Designing a nanobody against a ketosteroid isomerase-like protein

The target is a ketosteroid isomerase-like protein from Solirubrobacter. Its site combines a helical surface, neighbouring loops and a few strand residues, mixing aromatic and charged side chains.

The target sequence, possibly a single domain, is: MDLHPAMAGHLHAVTQDAHALRDVWATDGVLEFPYATADMTARIEGVDALVAYFDGARRWGDWTFTLVDEVQDEARRLIVAEIHAEAVWVETGRPYVQDYVIWMRLDEAGRIRSWREYWDKARV

The starting binder is a 117-residue nanobody: QVQLQESGGGLVQAGGSLRLSCKASGITFSYYIMTWYRQAPGKERELVALIPSSGTIYTVDSVKGRFTISRDNVQNTVYLEMNNLKPEDTAVYYCNADLGFNAPGYWGQGTQVTVSS

Structure prediction before any mutation:
Amino acid sequence: MDLHPAMAGHLHAVTQDAHALRDVWATDGVLEFPYATADMTARIEGVDALVAYFDGARRWGDWTFTLVDEVQDEARRLIVAEIHAEAVWVETGRPYVQDYVIWMRLDEAGRIRSWREYWDKARV
Amino acid sequence: QVQLQESGGGLVQAGGSLRLSCKASGITFSYYIMTWYRQAPGKERELVALIPSSGTIYTVDSVKGRFTISRDNVQNTVYLEMNNLKPEDTAVYYCNADLGFNAPGYWGQGTQVTVSS
């Protein structure tokens, strides 16, 4: 079972080359972190902001992502995926293990318009 | 104890300039993405400009060419140079420090900028 291409493109971009987000995202797309607490970034609007944010976010490396399960609704251009992720904190090698739920909506051109990312804060 | 302290706000006439500063203590400043946000009364907090330790700087379109973000990693300070101010720039401006990838970050208390016509 393979990740949806736009989802795979996003995950590759945010971990390897943030400038590639422009190939995958709608210009006015929005990324949200609904479980973010007041001390976390909760919302990023627009592909230019996304590129700058993820180009600077370099504390975790050696990312791997495994699709656990997904549901697609073509009429709504919606993909909901469960993704297992593993990484390490670059400076210490401390392991990071996370299970994400992603609600992704695409525009008519197949570019990401909305990405809502849910994670377990206790694992951070 | 981590602190982000904004300063430099105030009342200014349209067309004027202000320089905001945000001094950080209690963090390893160079690890953090530094961001200026603003919140006008009755509106949601919006991102204004973002500067990572290295890499791509971002400034929102509505202030592009008028506002410039910069940082001094020796003094642990991020700046927002605001030129050609407009009444719609009136807001509380907040400094944020963020590690990315769902990590906890920090917020300052905010500094008021008021632009009169």

Numbering runs sequentially along each chain, without an antibody scheme. Every structure and binding outcome here is computed, not measured. Each mutant is made from the best design so far, called the template.

The first mutant combines D98E and N102G in CDR3. Binder D98 hydrogen-bonds to target T41 and Y53, while N102 rests against target F33 and W119. Which way does predicted affinity move? Downward. No reliable pose emerges, so contacts cannot explain the loss, and this pair alone cannot show which mutation is responsible.

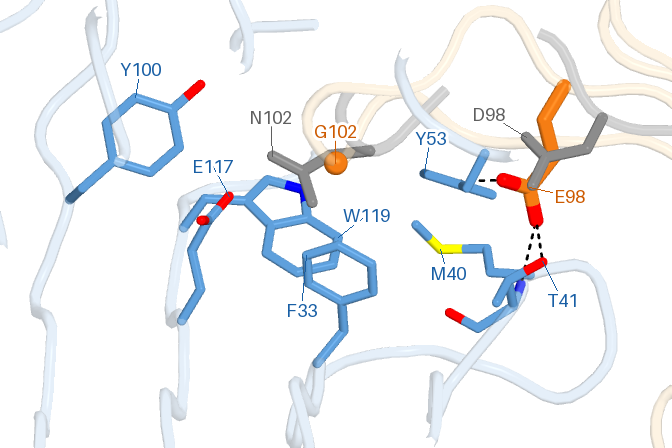
Binder N102G and D98E, with old side chains gray and new ones orange, near target F33, T41, Y53 and W119 in blue. Dashes in these pictures mark polar contacts in a single prediction; the discussion ignores those that don't recur across predictions.

In CDR1, binder S30 grazes target R59, and Y31 touches and hydrogen-bonds to target R59 and E91. Does S30A with Y31F improve predicted binding, or is it a liability? It's a liability. F31 keeps the packing but neither hydrogen bond, and A30 makes no lasting contact. Losing polar contacts without replacement may be the cost.

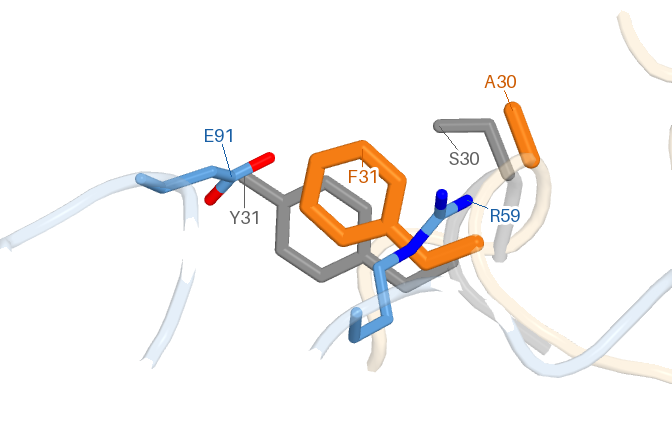
Binder Y31F and S30A beside target R59 and E91.

Binder G55, in CDR2, lightly brushes target D55. Is G55N predicted to be affinity-enhancing, affinity-reducing or neutral? Affinity-enhancing, and it joins the template. N55 has no consistent contact itself, but binder S53 and S54 gain hydrogen bonds to the target's G56 backbone and D55, and binder P52 meets target A52. Although binder T56 loses a backbone bond to target D55, replacing flexible glycine may settle the loop favorably.

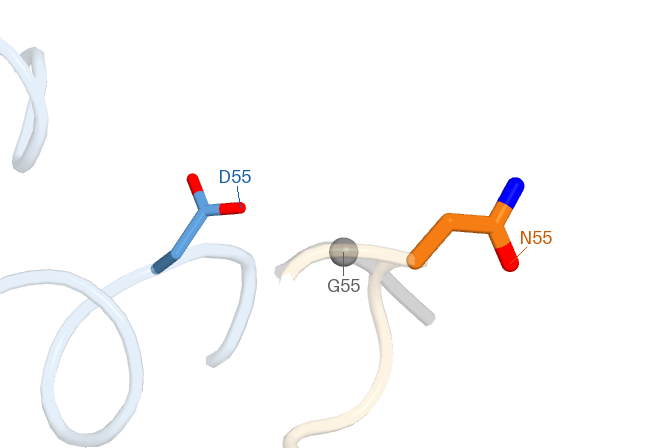
Binder G55N beside target D55.

Binder N102 now hydrogen-bonds to target E117 and lies against W119. Where does modelled affinity go with N102V? Sharply downward. Valine contacts target F33 and W119, but its side chain cannot hydrogen-bond. This spot seems to suit a polar amide better than a branched hydrophobe.

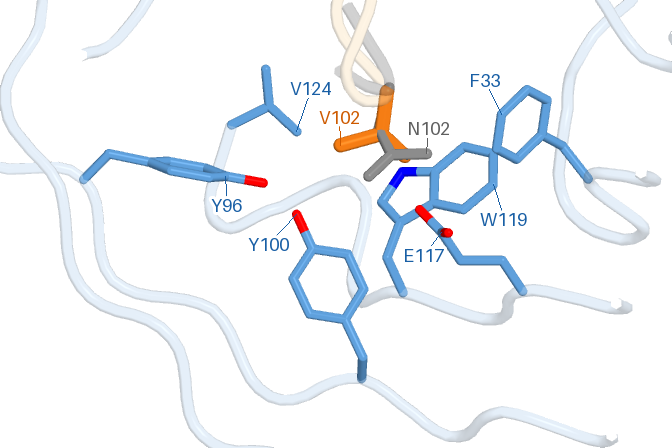
Binder N102V among target F33, E117 and W119.

Binder G100, in CDR3, just reaches target Y53. Does G100S help predicted binding or hurt it? It hurts. Serine only skims target Y53 and R59. Its neighbours gain contacts with target F33 and W119, while binder Y31 loses its hydrogen bond to target E91. These mixed changes offer no clear explanation.

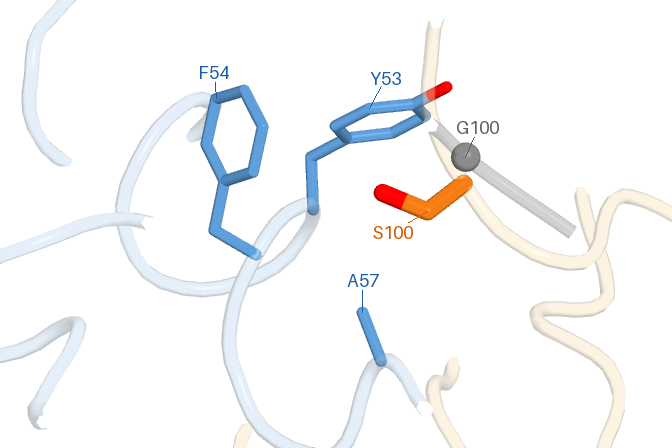
Binder G100S near target Y53, F54 and A57.

Also in CDR3, binder F101 sits against target V14, W60 and W63, and G105 shares a backbone hydrogen bond with target D39. Is F101P with G105H expected to enhance affinity, reduce it or leave it alone? It enhances predicted affinity, and both mutations enter the template. P101 nestles against target F33, Y53 and F54, and its backbone bonds to R59. H105 keeps the backbone bond and adds packing against target D39 and M40. Proline may stiffen the loop while histidine covers more surface, but their contributions cannot be separated.

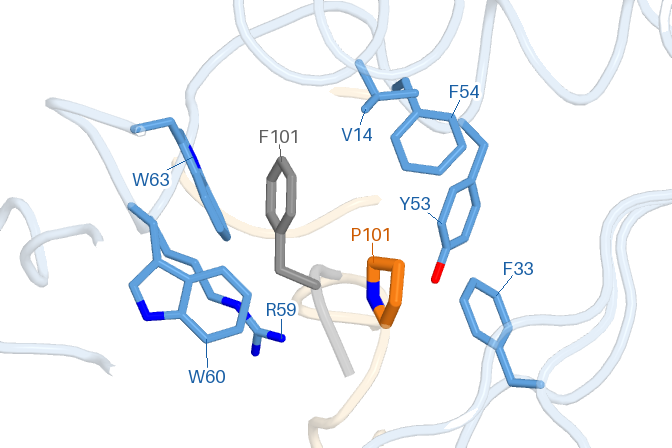
Binder F101P among target V14, F33, Y53, F54, R59, W60 and W63.

Binder T56, in CDR2, hydrogen-bonds to target H19 and D55, while L99, in CDR3, leans on target R59. Which direction does computed affinity take with T56E and L99I? Steeply downward. I99 still touches target R59. E56 gains a salt bridge to target R22 but loses threonine's hydrogen bonds and brings negative charge close to target D55, a plausible source of repulsion.

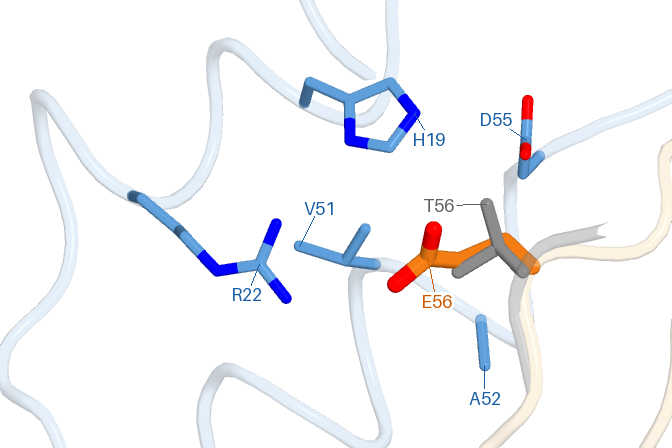
Binder T56E near target H19, R22, V51 and D55.

Binder Y58, in CDR2, covers target D48 and A49, and G100 brushes target Y53 and R59. Is Y58K with G100N a predicted improvement or a liability? A severe liability. The pose is too uncertain to read contacts from. Losing the aromatic ring or crowding the glycine position could each contribute.

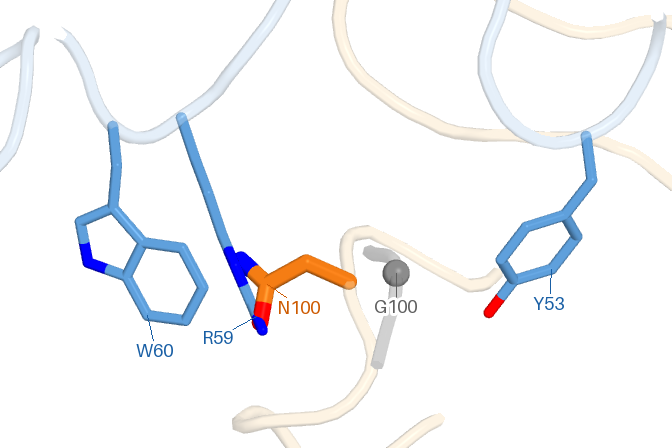
Binder G100N, laid onto the template's pose, near target Y53, R59 and W60.

Binder I33, in CDR1, contacts target Y53, and binder S53 hydrogen-bonds to the target's A57 backbone. Does the prediction class I33P with S53W as enhancing, reducing or neutral? Strongly affinity-reducing. With no dependable pose, the cause is conjecture: proline might distort the backbone, or tryptophan might be too bulky.

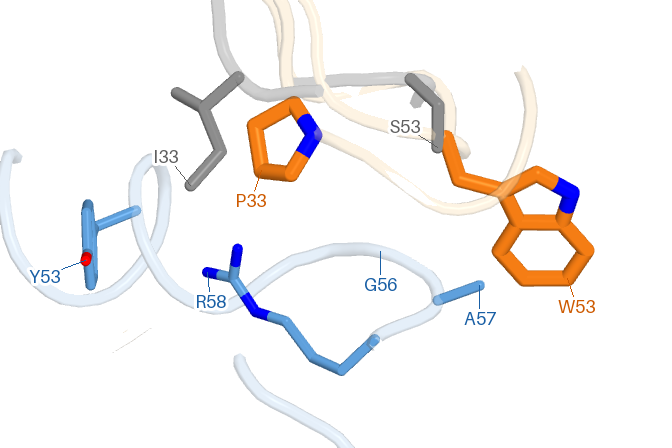
Binder S53W and I33P near target Y53, G56, A57 and R58.

Binder D98 still hydrogen-bonds to target T41 and Y53. Which way does D98N shift predicted affinity? Far downward. Asparagine is nearly the same size, yet it loses both bonds and hardly reaches either residue. This suggests that the two target hydroxyls favor a charged carboxylate as their acceptor.

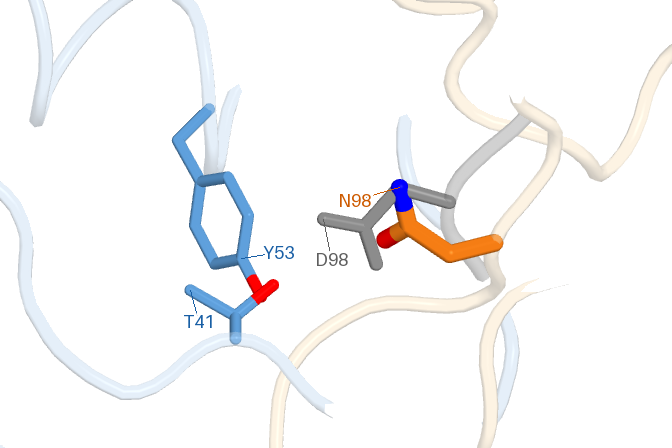
Binder D98N beside target T41 and Y53.

Y58F removes the hydroxyl from the binder ring lying on target D48 and A49. Does it improve modelled binding, or is it a liability? Neither; it's about neutral, and the template keeps tyrosine. Phenylalanine makes the same contacts, so the ring probably matters more than the hydroxyl.

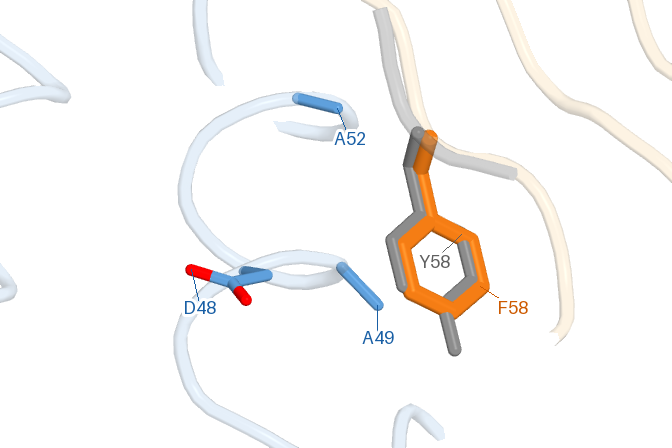
Binder Y58F near target D48, A49 and A52.

D98E, now alone, lengthens the binder acid that bonds to target T41 and Y53. Is its predicted effect enhancing, reducing or neutral? Affinity-enhancing, and the template takes it. E98 keeps both bonds, and binder H105 gains one to the target's T41 backbone, though binder P101 loses its bond to target R59. Longer reach may seat the carboxylate better. This casts suspicion on N102G in the first mutant, although the template has since changed.

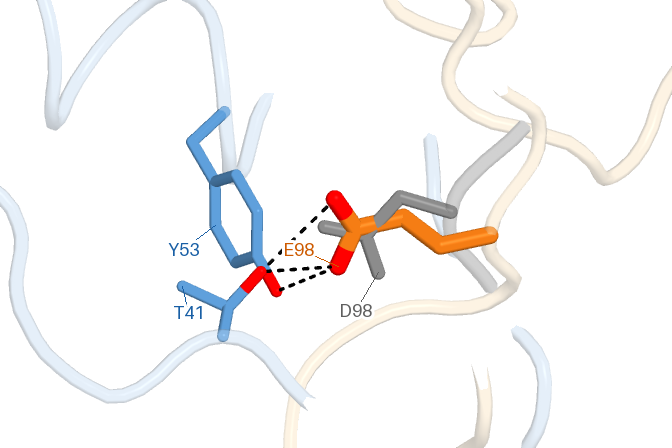
Binder D98E beside target T41 and Y53.

Binder Y31 now only rests against target E91, and L99 against target R59. Where does predicted affinity move with Y31F and L99R? Upward, and both are carried forward. F31 lies on target A57, while R99 keeps the R59 contact and hydrogen-bonds to the target backbone at A57 and R58. Those bonds may explain the gain, and tyrosine this time has none to lose, but neither mutation is tested alone.

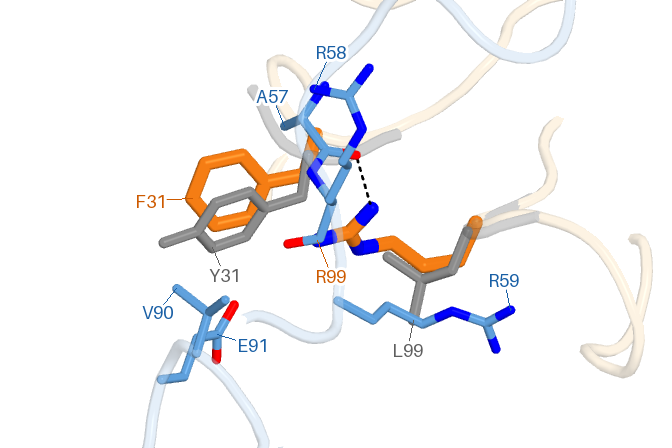
Binder L99R and Y31F near target A57, R58, R59 and E91.

Binder Y58 lies over target D48 and A49, and P101 against target F33, Y53 and F54. Does Y58N with P101I strengthen computed binding or weaken it? It weakens it greatly. No trustworthy pose shows why, though both mutations remove rings that may help the surfaces fit.

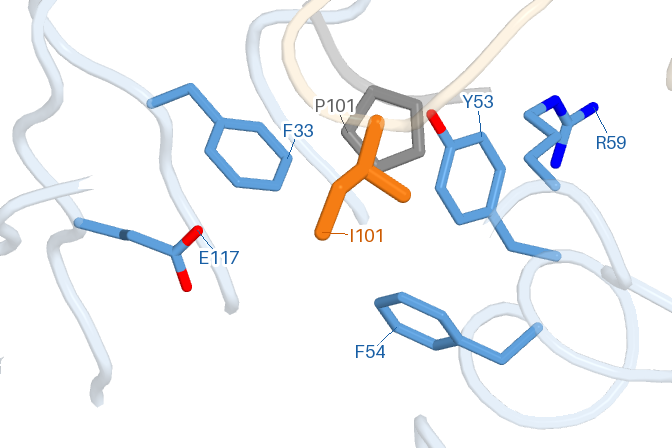
Binder P101I among target F33, Y53, F54 and R59.

Binder H105 spans target D39, M40 and T41, while Y58 still covers target D48 and A49. Is Y58N with H105G predicted to be enhancing, reducing or neutral? Strongly affinity-reducing. N58 scarcely reaches the target, G105 keeps only its backbone bond, and binder S54 and T56 lose hydrogen bonds to target D55. Lost packing in both loops probably outweighs new bonds from binder G100 and N102.

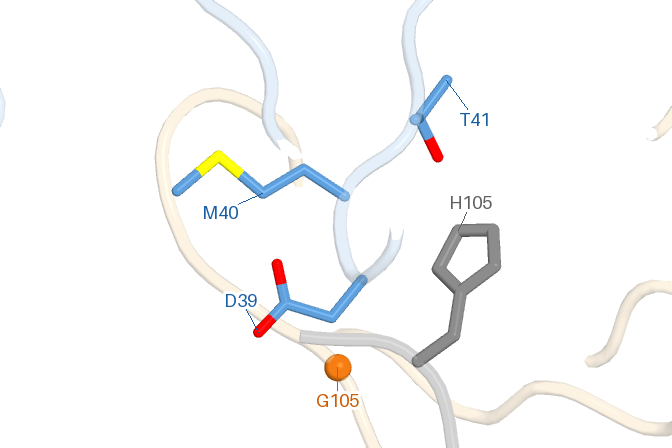
Binder H105G beside target D39, M40 and T41.

The best design carries Y31F, G55N, D98E, L99R, F101P and G105H. It is predicted to bind far better than the start, with a confidently modelled interface.

Its sequence is: QVQLQESGGGLVQAGGSLRLSCKASGITFSFYIMTWYRQAPGKERELVALIPSSNTIYTVDSVKGRFTISRDNVQNTVYLEMNNLKPEDTAVYYCNAERGPNAPHYWGQGTQVTVSS

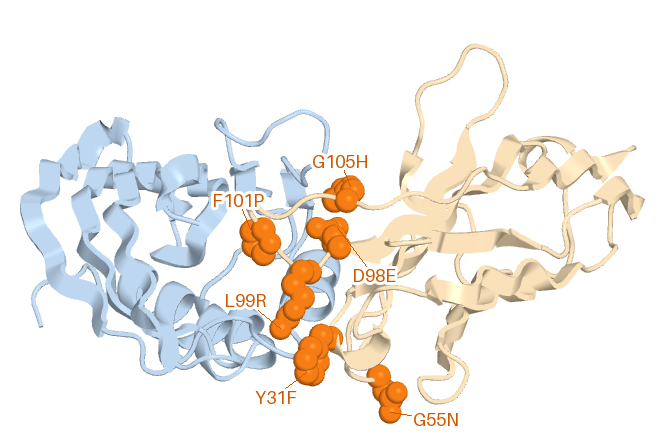
The final complex, with the target pale blue, the binder pale orange and side chains that differ from the start as orange spheres.

Against this target, the predictions favor a CDR3 with a carboxylate at binder position 98, preferably glutamate, facing target T41 and Y53. They also favor arginine at 99 reaching the target backbone, proline at 101 against the aromatic cluster, histidine at 105 along target D39 to T41, and phenylalanine at 31 in CDR1, though each of these arrives as half of a pair. In CDR2, they favor asparagine at 55, small hydroxyl side chains at 53, 54 and 56 around target D55 to A57, and an aromatic ring at 58 over target D48 and A49.

The predictions disfavor a neutral amide at binder position 98, serine in place of G100 and valine in place of N102. Paired mutations also warn, less conclusively, against negative charge near target D55, proline at binder position 33, bulk at 53, and removing the rings at 58, 101 or 105.